# Pairing a minibinder with a DUF5666 strand

An exposed strand poses a chemical problem: its backbone is already hydrogen-bonded to water, so a binder must replace those bonds while fitting the neighbouring side chains. Here the strand belongs to a DUF5666 domain-containing protein from Herpetosiphon, and the binder has 94 residues. All structures and binding effects here are computed, not measured.

Target: MRFWPLWLMLLTLSLSSCGASAPPLPPVAPNQANQILLLNELDGIGANSTITILAPALISQSNTILAGSLELGAEPIAYQPVLAIPAQTLAITSNVTVLRINGVLKSPTELEPITVKPIEPTNISLGELNQNLAVYNNQVLRLHGTLLLKDQAALLVEEVGSGGVPTANAAQITVEQIPSQSPLIQQLPNQQGNIRYGQLSLVGMLRGKTLHVFWVEAQP

Starting binder: SFDFDSIGKIFEPIRIEDNVYILSFLIKHKKTGKLYLFQVKVRVEGDRIEVLNRQIESYRITPEGDLEVVLKDGQRIRIEADALRRMLEKVRRQ

Predicted starting complex, target first:
Amino acid sequence: MRFWPLWLMLLTLSLSSCGASAPPLPPVAPNQANQILLLNELDGIGANSTITILAPALISQSNTILAGSLELGAEPIAYQPVLAIPAQTLAITSNVTVLRINGVLKSPTELEPITVKPIEPTNISLGELNQNLAVYNNQVLRLHGTLLLKDQAALLVEEVGSGGVPTANAAQITVEQIPSQSPLIQQLPNQQGNIRYGQLSLVGMLRGKTLHVFWVEAQP
Amino acid sequence: SFDFDSIGKIFEPIRIEDNVYILSFLIKHKKTGKLYLFQVKVRVEGDRIEVLNRQIESYRITPEGDLEVVLKDGQRIRIEADALRRMLEKVRRQ
């Protein structure tokens, strides 16, 4: 936990007016047992640590494979890093899902699951998300919008103007872990200078103000 | 030498079209020990197998039955003969 700035304590005192809400409690420092991790955040975790992971998964009768992201189209990603766990009996309708797993990280390549839960993405608008970021933190979301890619940056925006520039009031979020090999990403139909863009849907986990992508879908 | 070798896990083939499948193999990076999912798109016609992935520069099946793959990024992958044989048996059962 980083030190809290003193102005936050002064702010809570100044907000203690008659009929106002009570001053907020200081936030509790996160501990490792309550922190939800992505697959790319496991480096440096000590052996035999109990952790919680949220990741897209490929399900088969013999294996469950956790990935950072998945390609769901006809052109598969040639190779990608994964974490394998024993086959899971899940009440799901497809061989692809998002899993939340509490388990023991035995080694960099081995997770011993304690609990495994399939998570359905929540469909929401970018507008609702931008007004309620804290509510949706660490949740799995399905978002629709225009994806803009420029250099090493990615944004999902609610609305773009002429030339693919987001309008000043459009809701938007930053995006990470775009599966660059996805045909939907490679075939984005529009380009303005070094910005490629087009409409699609993203499934991923919100952390702070960033969506960490698990996979890409075509917009209906 | 190879950057990746298969380990004994295979997955059910995914049929895309009548003679076209996605084959999935678990592979291990030799230097880091990390696990990867390798997927290859193939057409199967009689006894012939044609690799269709755009990211694959070249491939061959050795006399020992291994599938050796060179990706366009230069990575080299070996799928052991036993894993390939078991995968192709699963394709025939579909």

Binder L35, L37 and Q39 initially pair backbone to backbone with target V82, Q80 and A78. Each mutant is compared with the template, the best design so far.

## L to P at position 35

Next to the template, the P35 mutant is predicted to bind about equally well. Proline keeps leucine's backbone bond to target V82 and contact with T109, and also rests against V82. Since proline lacks an amide hydrogen, the bond presumably uses its carbonyl. The template stays.

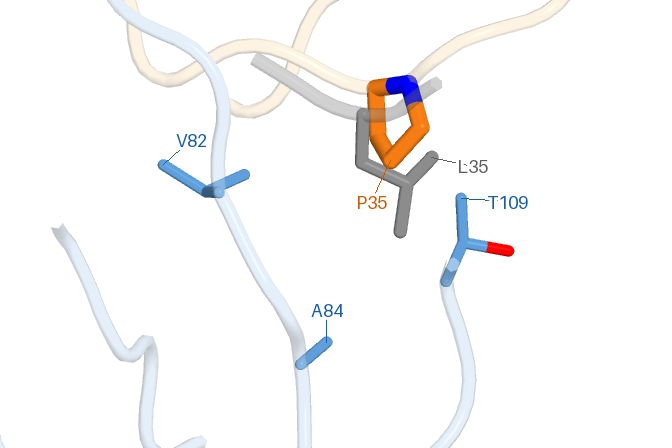
L to P at position 35 near target V82, A84 and T109, with the old side chain gray, the new one orange and target residues blue. Dashes in these pictures mark polar contacts in a single prediction; the text follows the consensus of the predictions, so the two can differ.

## L to W at position 26, I to F at position 27

These swaps weaken predicted binding. Binder L26 only grazes target I65 and V82, and binder I27 grazes Y79. The mutant cannot be placed reliably; the larger rings may crowd the interface or the binder's own fold.

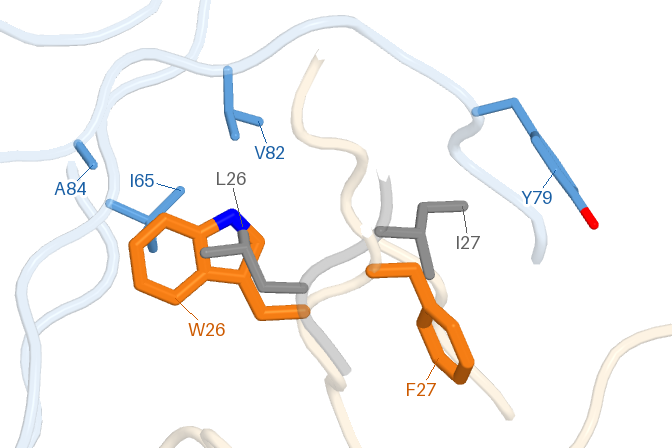
The swaps at 26 and 27 near target I65, Y79, V82 and A84.

## L to D at position 37, Q to Y at position 55

Against the template, this mutant is modelled as the weaker binder. Binder L37 lies against target L58 while pairing with Q80, and binder Q55 hydrogen-bonds to the backbone of target A78. No dependable complex emerges. A carboxylate beside leucine is plausibly costly, though the tyrosine may contribute.

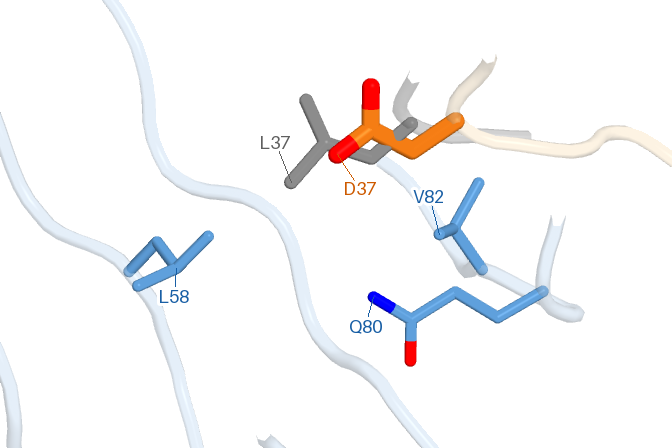
L to D at position 37 near target L58, Q80 and V82.

## V to D at position 40

With this swap, the computed verdict is improvement. Neither valine nor aspartate touches the target steadily, so the contacts do not explain the gain. The D40 mutant becomes the template.

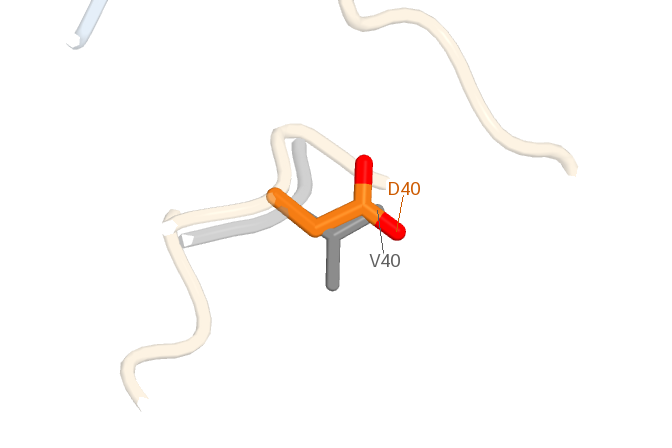
V to D at position 40, with no target residue close enough to draw.

## F to Y at position 4, L to I at position 26

The binder bearing these swaps is expected to engage far less tightly than the template. Binder F4 sits against target Y79, and binder L26 now against target I65. An added hydroxyl or a shifted branch could spoil a close nonpolar fit, but the mutant's placement is too uncertain to say.

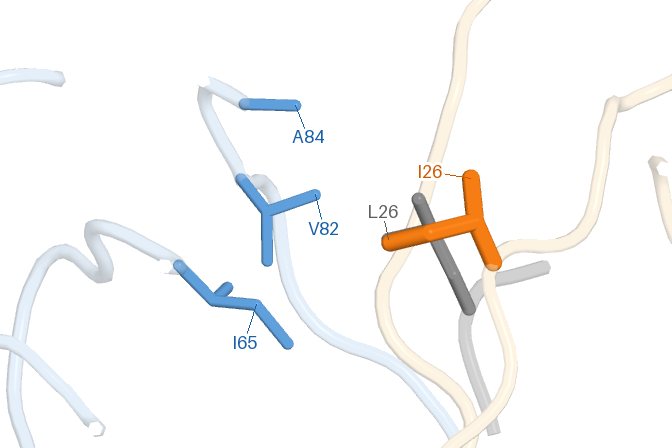
L to I at position 26 near target I65, V82 and A84.

## I to V at position 27, L to K at position 71

Next to the template, this mutant is predicted to bind much worse. Binder I27 merely brushes target Y79, whereas binder L71 covers A78 and Y79. No reliable arrangement remains. I suspect lysine's charge in that nonpolar contact, although the valine is not tested alone.

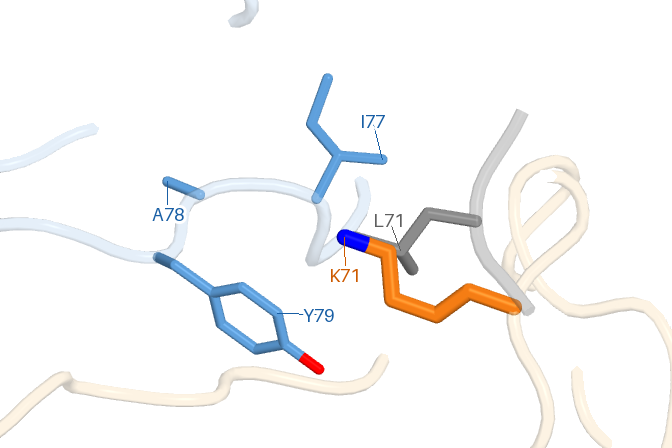
L to K at position 71 near target I77, A78 and Y79.

## F to Y at position 11

This swap leaves predicted binding about as it is. Tyrosine keeps phenylalanine's contacts with target N63 and I65 and reaches S60. Binder I10 gains a backbone bond to target S62, while binder F38 loses target A78. The hydroxyl seems tolerated beside these polar residues, but is not carried forward.

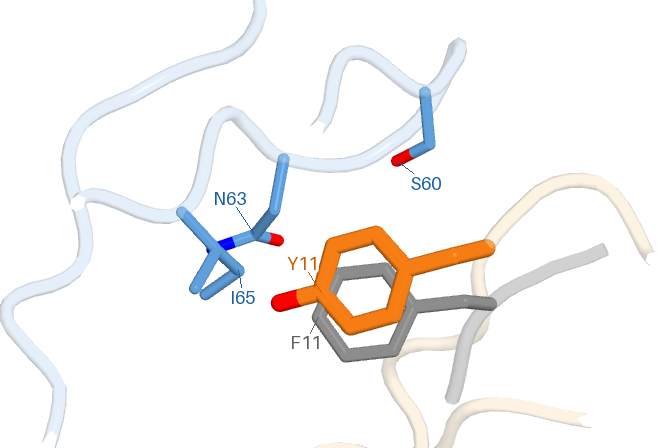
F to Y at position 11 near target S60, N63 and I65.

## I to E at position 22, Q to N at position 39

Compared with the template, this mutant binds more weakly in the model. Binder I22 and Q39 both lean on target P76, and Q39 pairs with A78. The new complex is uncertain, but a charge and a shorter amide would probably cover the proline ring less well.

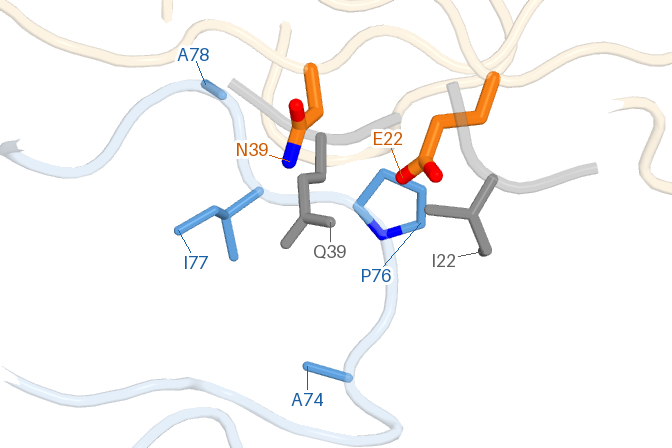
The swaps at 22 and 39 near target A74, P76, I77 and A78.

## F to W at position 38

With tryptophan here, the computed verdict is impairment. Binder F38 touches target A78 from the pairing strand, and the mutant finds no convincing position. The indole may be too bulky for this spot or for the binder's fold.

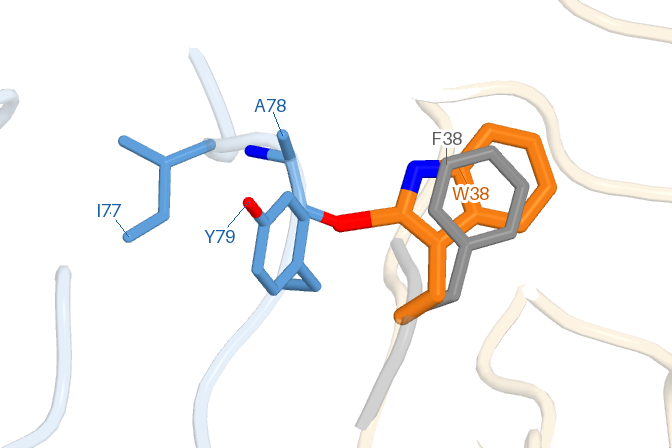
F to W at position 38 near target I77, A78 and Y79.

## K to I at position 41, R to Y at position 54

The binder bearing this pair is expected to engage less tightly than the template. Binder K41 forms a salt bridge with target E75, which binder R54 just reaches. The mutant's placement is doubtful; removing both positive charges near that glutamate is a likely cause.

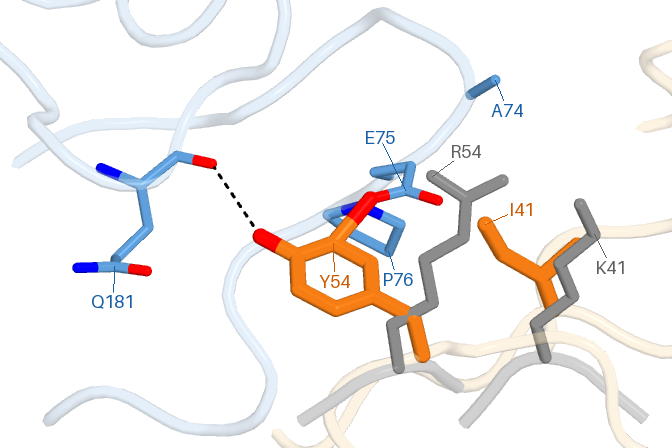
The swaps at 41 and 54 near target A74, E75, P76 and Q181.

## I to M at position 16, Y to S at position 36

Next to the template, this mutant is predicted to bind far worse. Binder I16 meets target A74, and binder Y36 spans target Y79, Q80 and P81. No trustworthy complex results. Serine could hardly replace that broad aromatic surface, though methionine may share responsibility.

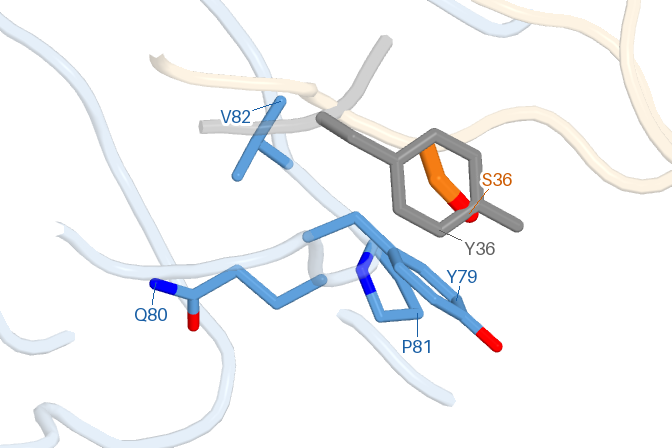
Y to S at position 36 near target Y79, Q80, P81 and V82.

## D to V at position 5, F to L at position 11

These swaps greatly strengthen predicted binding. Binder position 5 has no steady target contact before or after. Binder L11 gives up phenylalanine's contact with target N63, keeps I65, and gains L58 and S60. Binder I22, L35 and L37 pick up target A74, A84 and V82 respectively, while binder F38 loses A78.

Leucine may nestle against this patch better than either aromatic ring, but valine could also help through the fold. Both swaps enter the template.

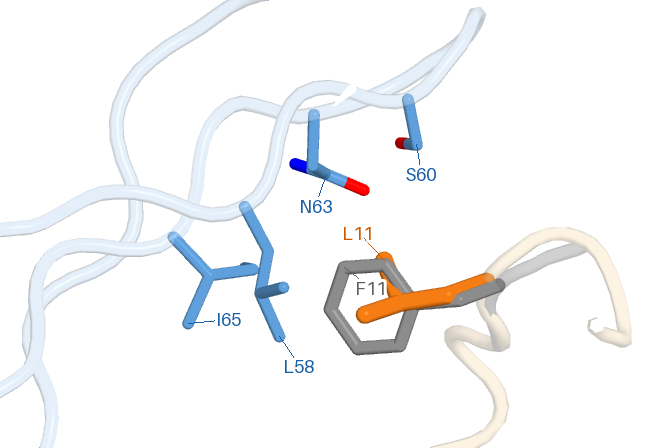
F to L at position 11 near target L58, S60, N63 and I65.

## Q to S at position 55, Q to A at position 75

Mutant and template bind about the same in the model. Binder Q55 now hydrogen-bonds to the backbone of target P76 and touches A78 and Q181; serine only skims A78. Alanine at binder position 75 still meets target Y79. Neither glutamine seems essential, and the template stays.

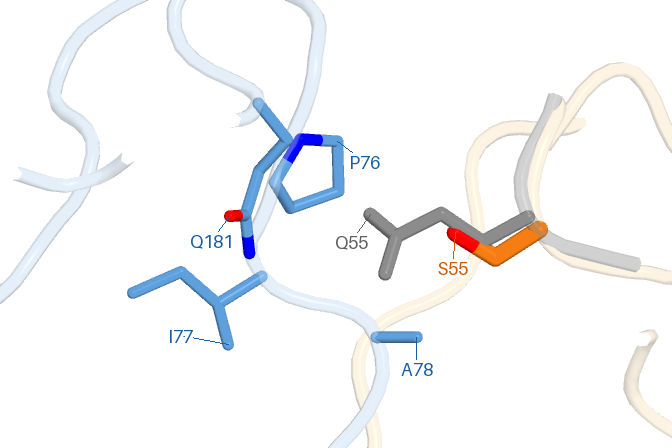
Q to S at position 55 near target P76, I77, A78 and Q181.

## L to E at position 37, Q to I at position 75

With these swaps, the computed verdict is severe impairment. Binder L37 pairs with target Q80 and lies against V82, while binder Q75 touches target Y79. The mutant cannot be placed with confidence. As with aspartate earlier, an acid in nonpolar surroundings is suspect, though neither acid is tested alone.

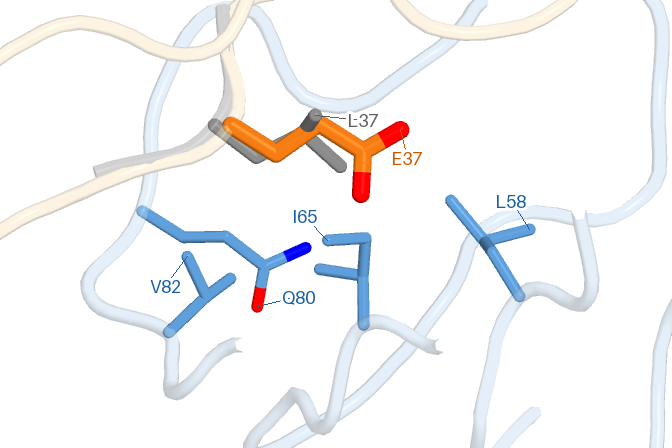
L to E at position 37 near target L58, I65, Q80 and V82, with the mutant laid onto the template's pose.

## I to F at position 10, D to I at position 73

The binder bearing this pair is expected to engage far less tightly than the template. Binder I10 grazes target S62; F10 instead makes a backbone bond to target N63, which binder L11 now touches too. Binder I73 still meets target Y79 but loses aspartate's hydrogen bond to it. Binder I16 and I22 release target A74, and binder L35 releases A84. The missing bond, a shift in seating, or both could be responsible.

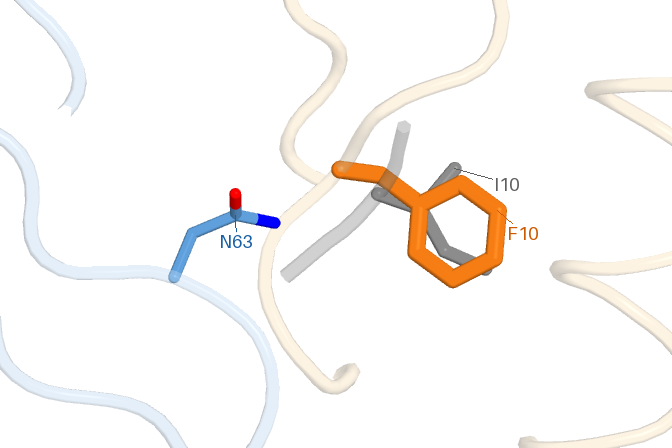
I to F at position 10 near target N63.

## What the target wants

The best design, predicted to bind far better than the start and with a confidently modelled interface, carries D to V at position 5, F to L at position 11 and V to D at position 40.

Final binder: SFDFVSIGKILEPIRIEDNVYILSFLIKHKKTGKLYLFQDKVRVEGDRIEVLNRQIESYRITPEGDLEVVLKDGQRIRIEADALRRMLEKVRRQ

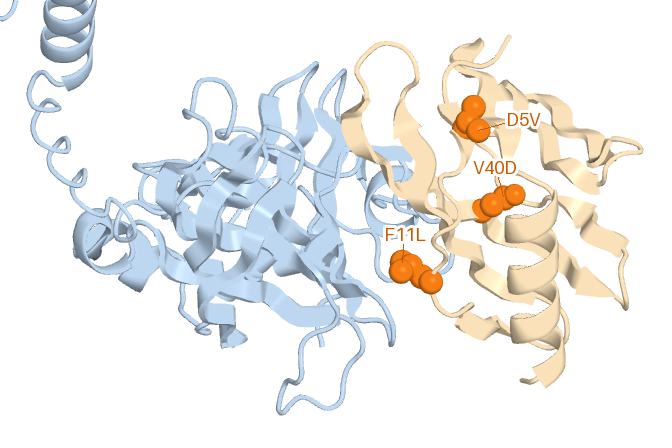
The final complex, target pale blue and binder pale orange, with changed side chains as orange spheres.

The predictions favor backbone pairing of binder positions 35, 37 and 39 with target V82, Q80 and A78, flanked by fitted nonpolar side chains. Binder L11 and L26 cover target I65, binder L37 covers V82, and binder I16 and I22 cover the A74 to P76 loop. Around target Y79, they favor binder F4, Y36 and L71, with D73 supplying a hydrogen bond; opposite target E75, they favor binder K41. Binder V5 and D40 are worth keeping despite lacking steady contacts.

Binder positions 35, 55 and 75 tolerate some smaller residues. The predictions argue against tryptophan at 38 and, less certainly because those swaps come in pairs, against charges at 22, 37 or 71, shrinking Y36, and removing the polar partners of target E75 and Y79.